# Designing a minibinder for a MarR family regulator

The target is a DNA-binding MarR family transcriptional regulator from Burkholderiaceae.

Target sequence: MTGKYNIAELFTYRLHVLKKQTDRTMGDAFEAALSLSLTEARLLLSVGAFGSLSVSDLGRVSNLDRSQASRATDVLERKGLLVKTSNEADARGVLVALTAQGRSTCRRAAAISKATNDAILATLSEHEREVLASVLAKLVESGEAGE

Starting binder sequence: SAARAYRVYLKLKEELIERAGKHADLDSIGEVLRESPDFQEMLREAADDDDAGDSSAAGLLWAIFEGLLDTVVSLQEEAEAEEAQ

All structures and binding effects described here are computed predictions, and none has been measured in an experiment.

## Helix 2 and the two ends of helix 4

The first candidate makes the replacement L33→R in the binder's helix 2, and predicted affinity decreases sharply. In the parent sequence, which for now is the starting design, L33 rests against the target's F50. With arginine there, the binder can no longer be placed reliably on the target. A charged group is probably a poor substitute for leucine beside that aromatic ring.

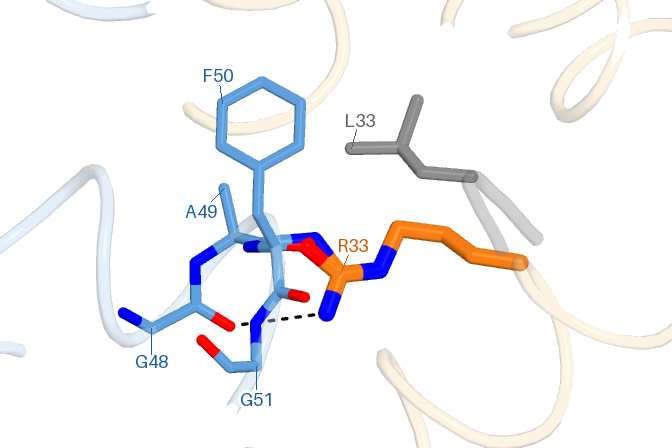
L33→R is shown with the old side chain in gray, the new one in orange, and target residues G48, A49, F50 and G51 in blue. Here and below, any dashes link polar atoms that lie close in one sampled model; the text counts only contacts that most of the models share.

E80→D, near the end of the binder's helix 4, is predicted to be harmless. Neither acid makes a lasting contact with the target, so the shorter side chain has little to lose. Binder L69 slips away from target A110 at no evident cost, and the parent sequence stays as it is.

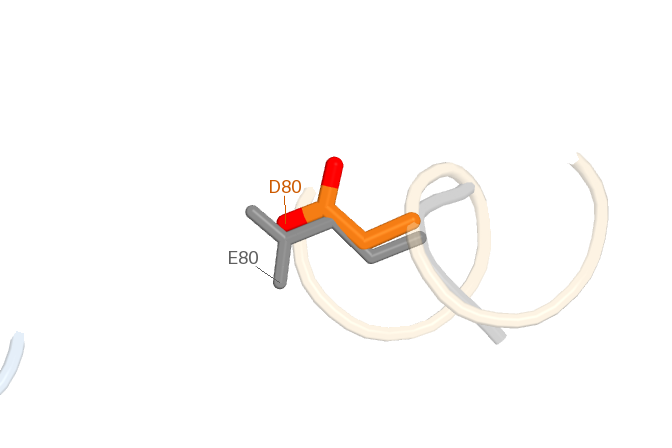
E80→D is shown with no target residue near enough to draw.

With V73→A, also in helix 4, the binder is predicted to bind far more weakly. Valine sits against the target's A110, A111 and K114, whereas the alanine candidate has no well-defined binding mode. The missing methyl groups are probably needed to fill the space above the target's small alanines.

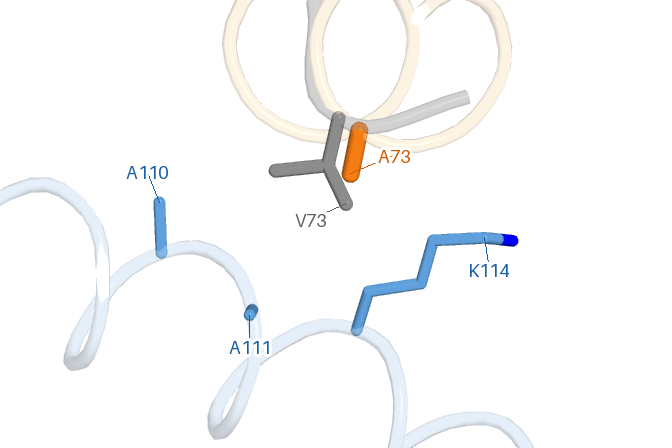
V73→A is shown beside target A110, A111 and K114.

Back in helix 2, L26→K makes the modelled interface deteriorate severely. Leucine covers the target's G48 and C106, and with lysine the arrangement of the complex becomes uncertain. I suspect that this largely nonpolar patch offers nothing to compensate for burying a charge.

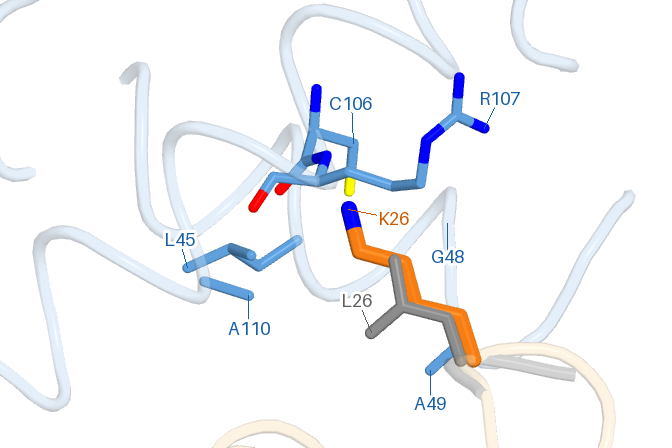
The L26→K variant is laid onto the earlier design's pose, among target L45, G48, A49, C106, R107 and A110.

G53→D, in the loop before helix 4, leaves predicted affinity about where it was. Glycine only grazes the target's N63, L64 and D65, and aspartate grazes N63 alone, while binder A58 gains a contact with target R60. The position looks peripheral, and the replacement is not kept.

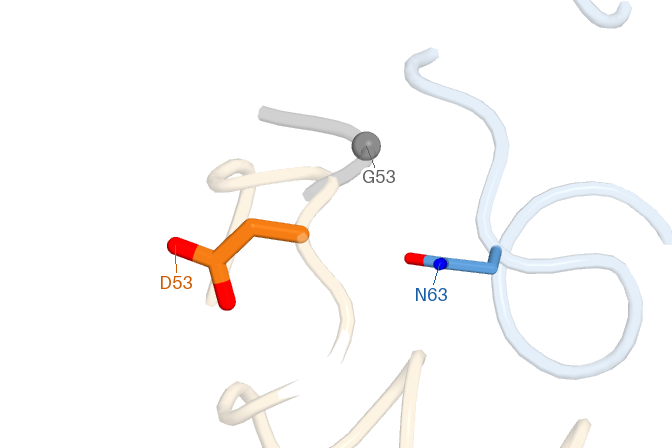
G53→D is shown near target N63, with the old binder laid onto the new pose.

## The middle of helix 4 and the backbone of helix 2

D70→F, in helix 4, is predicted to strengthen binding greatly. Aspartate lies against the target's K114 and hydrogen-bonds to its N117. Phenylalanine gives up that bond and spreads across target S113, K114 and N117. Although these residues are polar, their carbon atoms can support a ring, and burying that ring probably costs less than stripping water from a carboxylate. Elsewhere, binder L61 meets target V61, while binder A3 and L26 lose their packing with target E144 and G48, respectively. This candidate becomes the parent sequence.

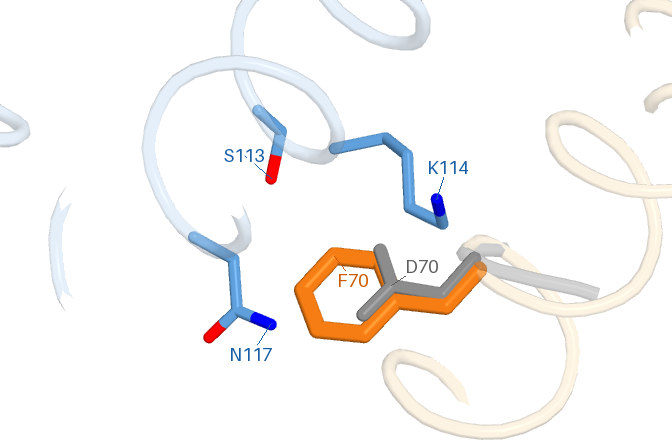
D70→F is shown with target S113, K114 and N117.

G30→V, in helix 2, is predicted to be very harmful. The glycine backbone hydrogen-bonds directly to the backbone of target A49, which brings the chains close together. The valine candidate finds no convincing position on the target, most likely because a branched side chain blocks that approach.

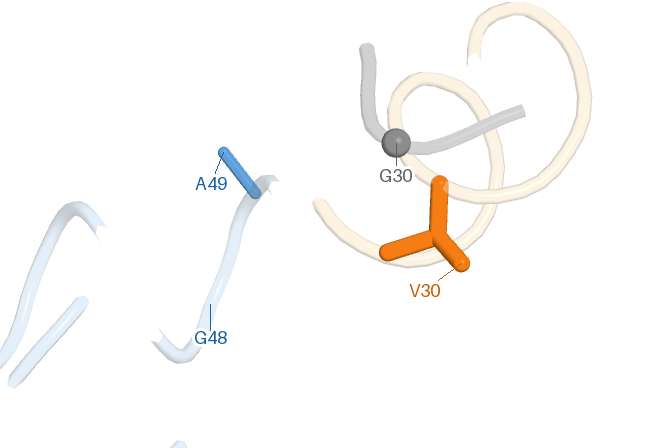
G30→V is shown next to target G48 and A49.

## The first turns of helix 4

Predicted affinity decreases with L61→K. The binder's leucine lies against target R60 and V61, but lysine only brushes R60. Contacts also disappear between binder L26 and target A49, binder L43 and target R60, and binder F65 and target S46. Losing nonpolar contact while placing a positive charge near an arginine may loosen the wider fit.

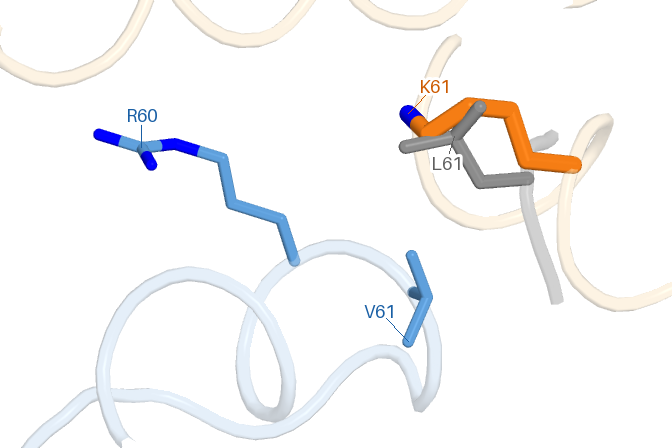
L61→K is shown with target R60 and V61.

Next door, W62→M is predicted to weaken binding drastically. The binder's tryptophan spans target R42, S62 and N63, and methionine leaves no dependable model of the complex. Hydrophobicity alone seems insufficient here, since a thin, flexible chain cannot reproduce the broad, rigid face of an indole.

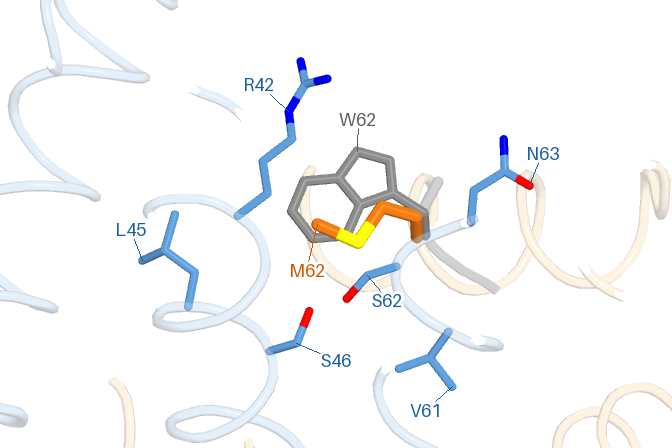
W62→M is shown among target R42, L45, S46, V61, S62 and N63.

With L60→Q, the modelled interface improves. Neither leucine nor glutamine holds a persistent contact with the target. Farther away, binder L26 regains target G48, binder E77 no longer sits close to the like-charged target D118, and binder A3 loses a backbone hydrogen bond to target E144. A polar residue may suit a position outside the interface, but the direct contacts do not explain the gain. The parent sequence now carries L60→Q/D70→F.

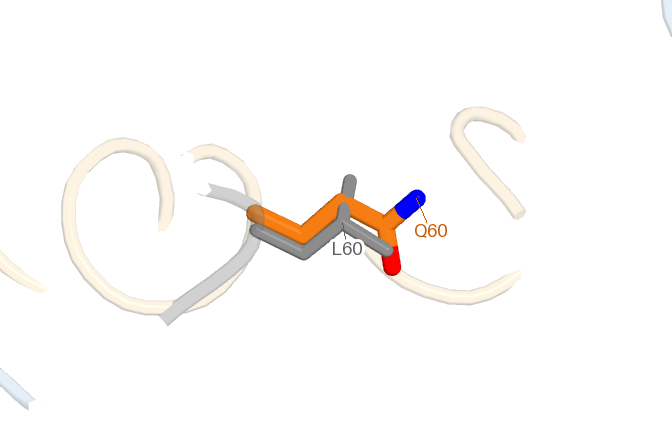
L60→Q is shown with no target residue within drawing range.

The L61→W candidate is predicted to bind more weakly. In this parent sequence L61 only skims target R60 and V61, and tryptophan makes no stable contact at all. Binder F65 again loses target S46. Since both lysine and tryptophan have that effect, leucine may help to seat the neighbouring part of helix 4.

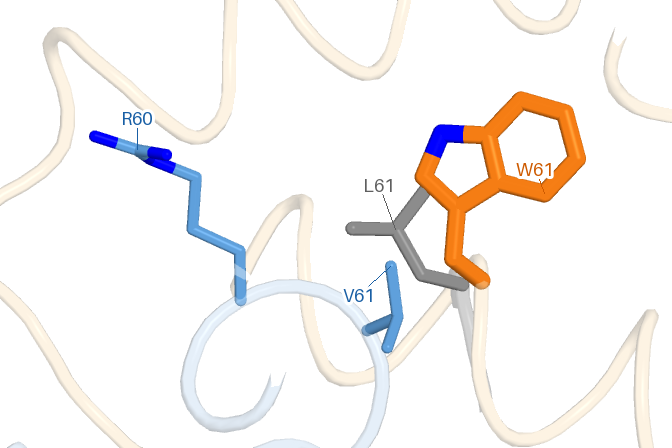
L61→W is shown beside target R60 and V61.

## The patch around target A110

The modelled interface deteriorates with L69→F in helix 4. Leucine nestles against the target's L45 and A110, and phenylalanine keeps both while also reaching S113. The contacts therefore do not account for the loss, though the ring may be too bulky to fit comfortably.

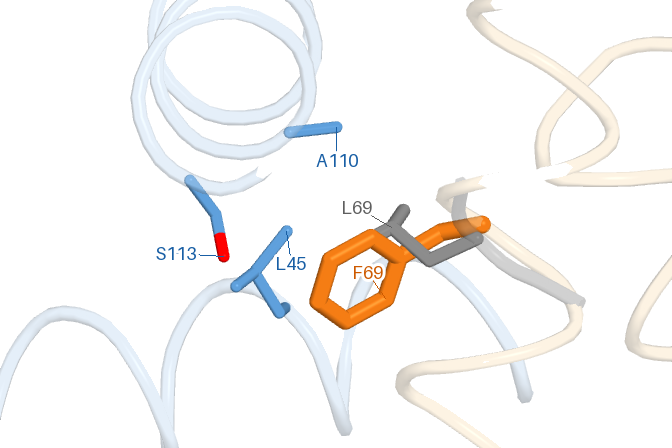
L69→F is shown with target L45, A110 and S113.

A turn farther along, V73→L brings a large decrease in predicted affinity. Leucine retains target A110 and K114 but loses A111. Binder E77 also moves close to the negative charge of target D118, and binder L26 leaves target G48. Together with the alanine result, this suggests a space closely matched to valine in size and shape.

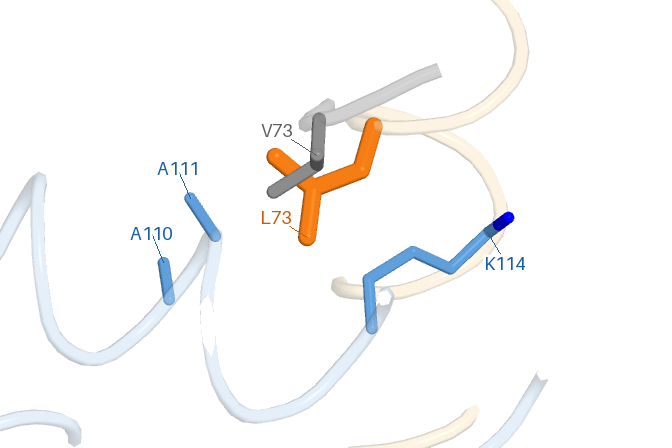
V73→L is shown against target A110, A111 and K114.

L26→I, in helix 2, makes no appreciable difference to predicted affinity. Isoleucine keeps leucine's contacts with target G48 and C106 and adds A49, R107 and A110. Given the earlier lysine result, an aliphatic side chain seems to matter more here than how many neighbours it touches. The parent sequence retains leucine.

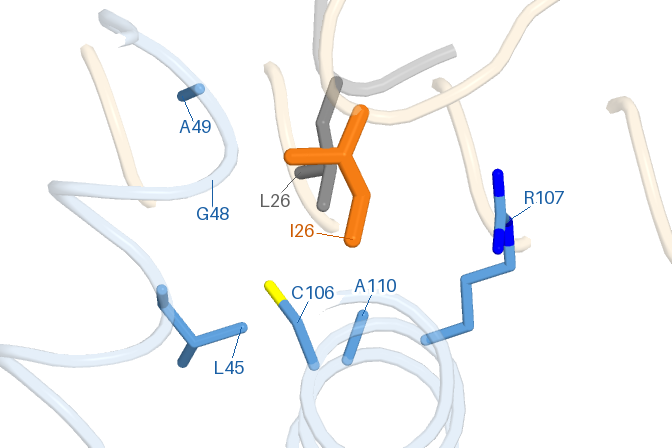
L26→I is shown among target L45, G48, A49, C106, R107 and A110.

## The rim and the binding face of helix 4

S55→D, in the loop before helix 4, is predicted to be neutral. Serine's faint contact with target N63 disappears. Meanwhile binder F39 reaches target V61, binder A52 meets target D65, and the backbone of binder G53 hydrogen-bonds to target N63. These adjustments bring no net predicted benefit, so serine stays.

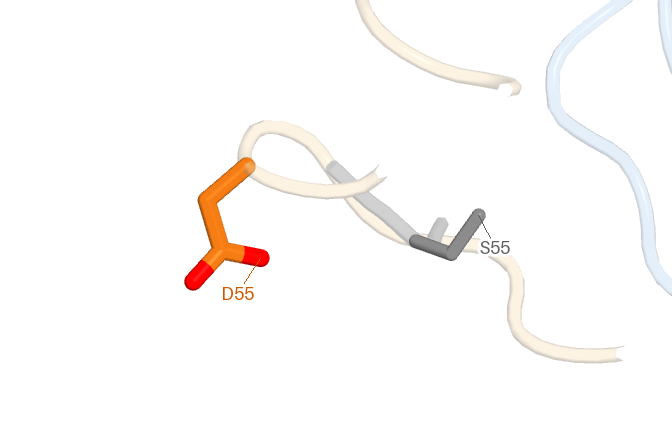
S55→D is shown with the old binder laid onto the new pose and no target residue near enough to draw.

The modelled interface is about as good with D27→A in helix 2 as without it. Either side chain makes only glancing contact with target G48 and A49, and the alanine candidate adds a contact between binder F39 and target V61. The carboxylate appears dispensable, but the replacement is not carried forward.

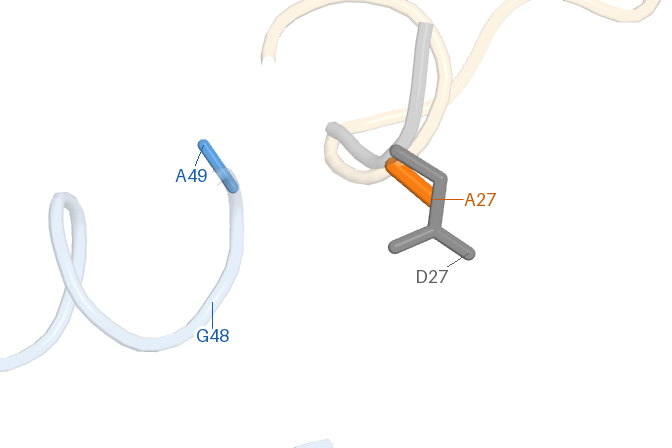
D27→A is shown near target G48 and A49.

F70→T, in helix 4, is predicted to weaken binding substantially. Where phenylalanine covers target S113, K114 and N117, threonine reaches only K114. Both aspartate and threonine thus fall well short of phenylalanine, supporting the idea that this site rewards a broad nonpolar surface more than the mere removal of a charge.

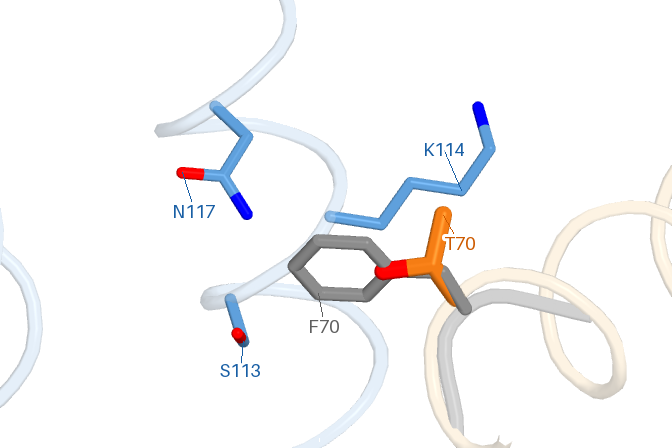
F70→T is shown beside target S113, K114 and N117.

A58→L, near the start of helix 4, is predicted to be harmful. Alanine sits against target N63, and leucine touches R60 as well. The added contact does not explain the decline, but a larger side chain may crowd this end of the helix against the target.

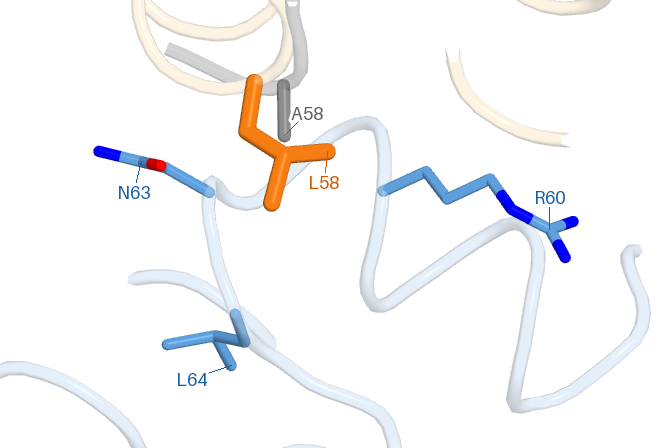
A58→L is shown with target R60, N63 and L64.

## The interface as a whole

The best design is L60→Q/D70→F. Its complex is modelled with confidence, and it is predicted to bind far more tightly than the starting design.

Final binder sequence: SAARAYRVYLKLKEELIERAGKHADLDSIGEVLRESPDFQEMLREAADDDDAGDSSAAGQLWAIFEGLLFTVVSLQEEAEAEEAQ

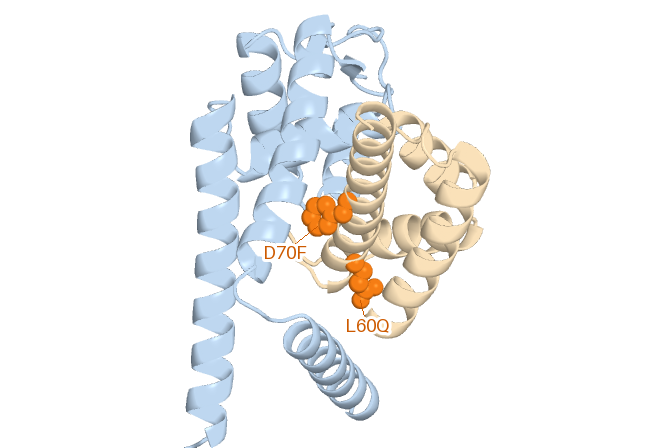
The final complex is shown with the target in pale blue, the binder in pale orange, and the side chains from L60→Q/D70→F as orange spheres.

The predictions favor a closely fitted, mostly nonpolar face built mainly from the binder's helices 2 and 4. On helix 4, they favor broad aromatics at binder W62, over target R42, S62 and N63, and at binder F70, over target S113, K114 and N117. Other positions on that helix do best with modest side chains: alanine at 58, leucine at 61 and 69, and valine at 73. Binder F65 covers target L45, S46 and A49, and binder E77 forms a salt bridge with target K114, though neither is tested by replacement.

On helix 2, the models prefer leucine or isoleucine at 26, glycine at 30 for the backbone bond to target A49, and leucine at 33 against target F50. Outside the contact surface, they prefer glutamine to leucine at binder position 60, and they are indifferent to the replacements tried at 27, 53, 55 and 80. For this binder, the predictions argue against positive charge at 26, 33 or 61, added bulk at 30, 58, 61, 69 or 73, and smaller side chains at 62, 70 or 73.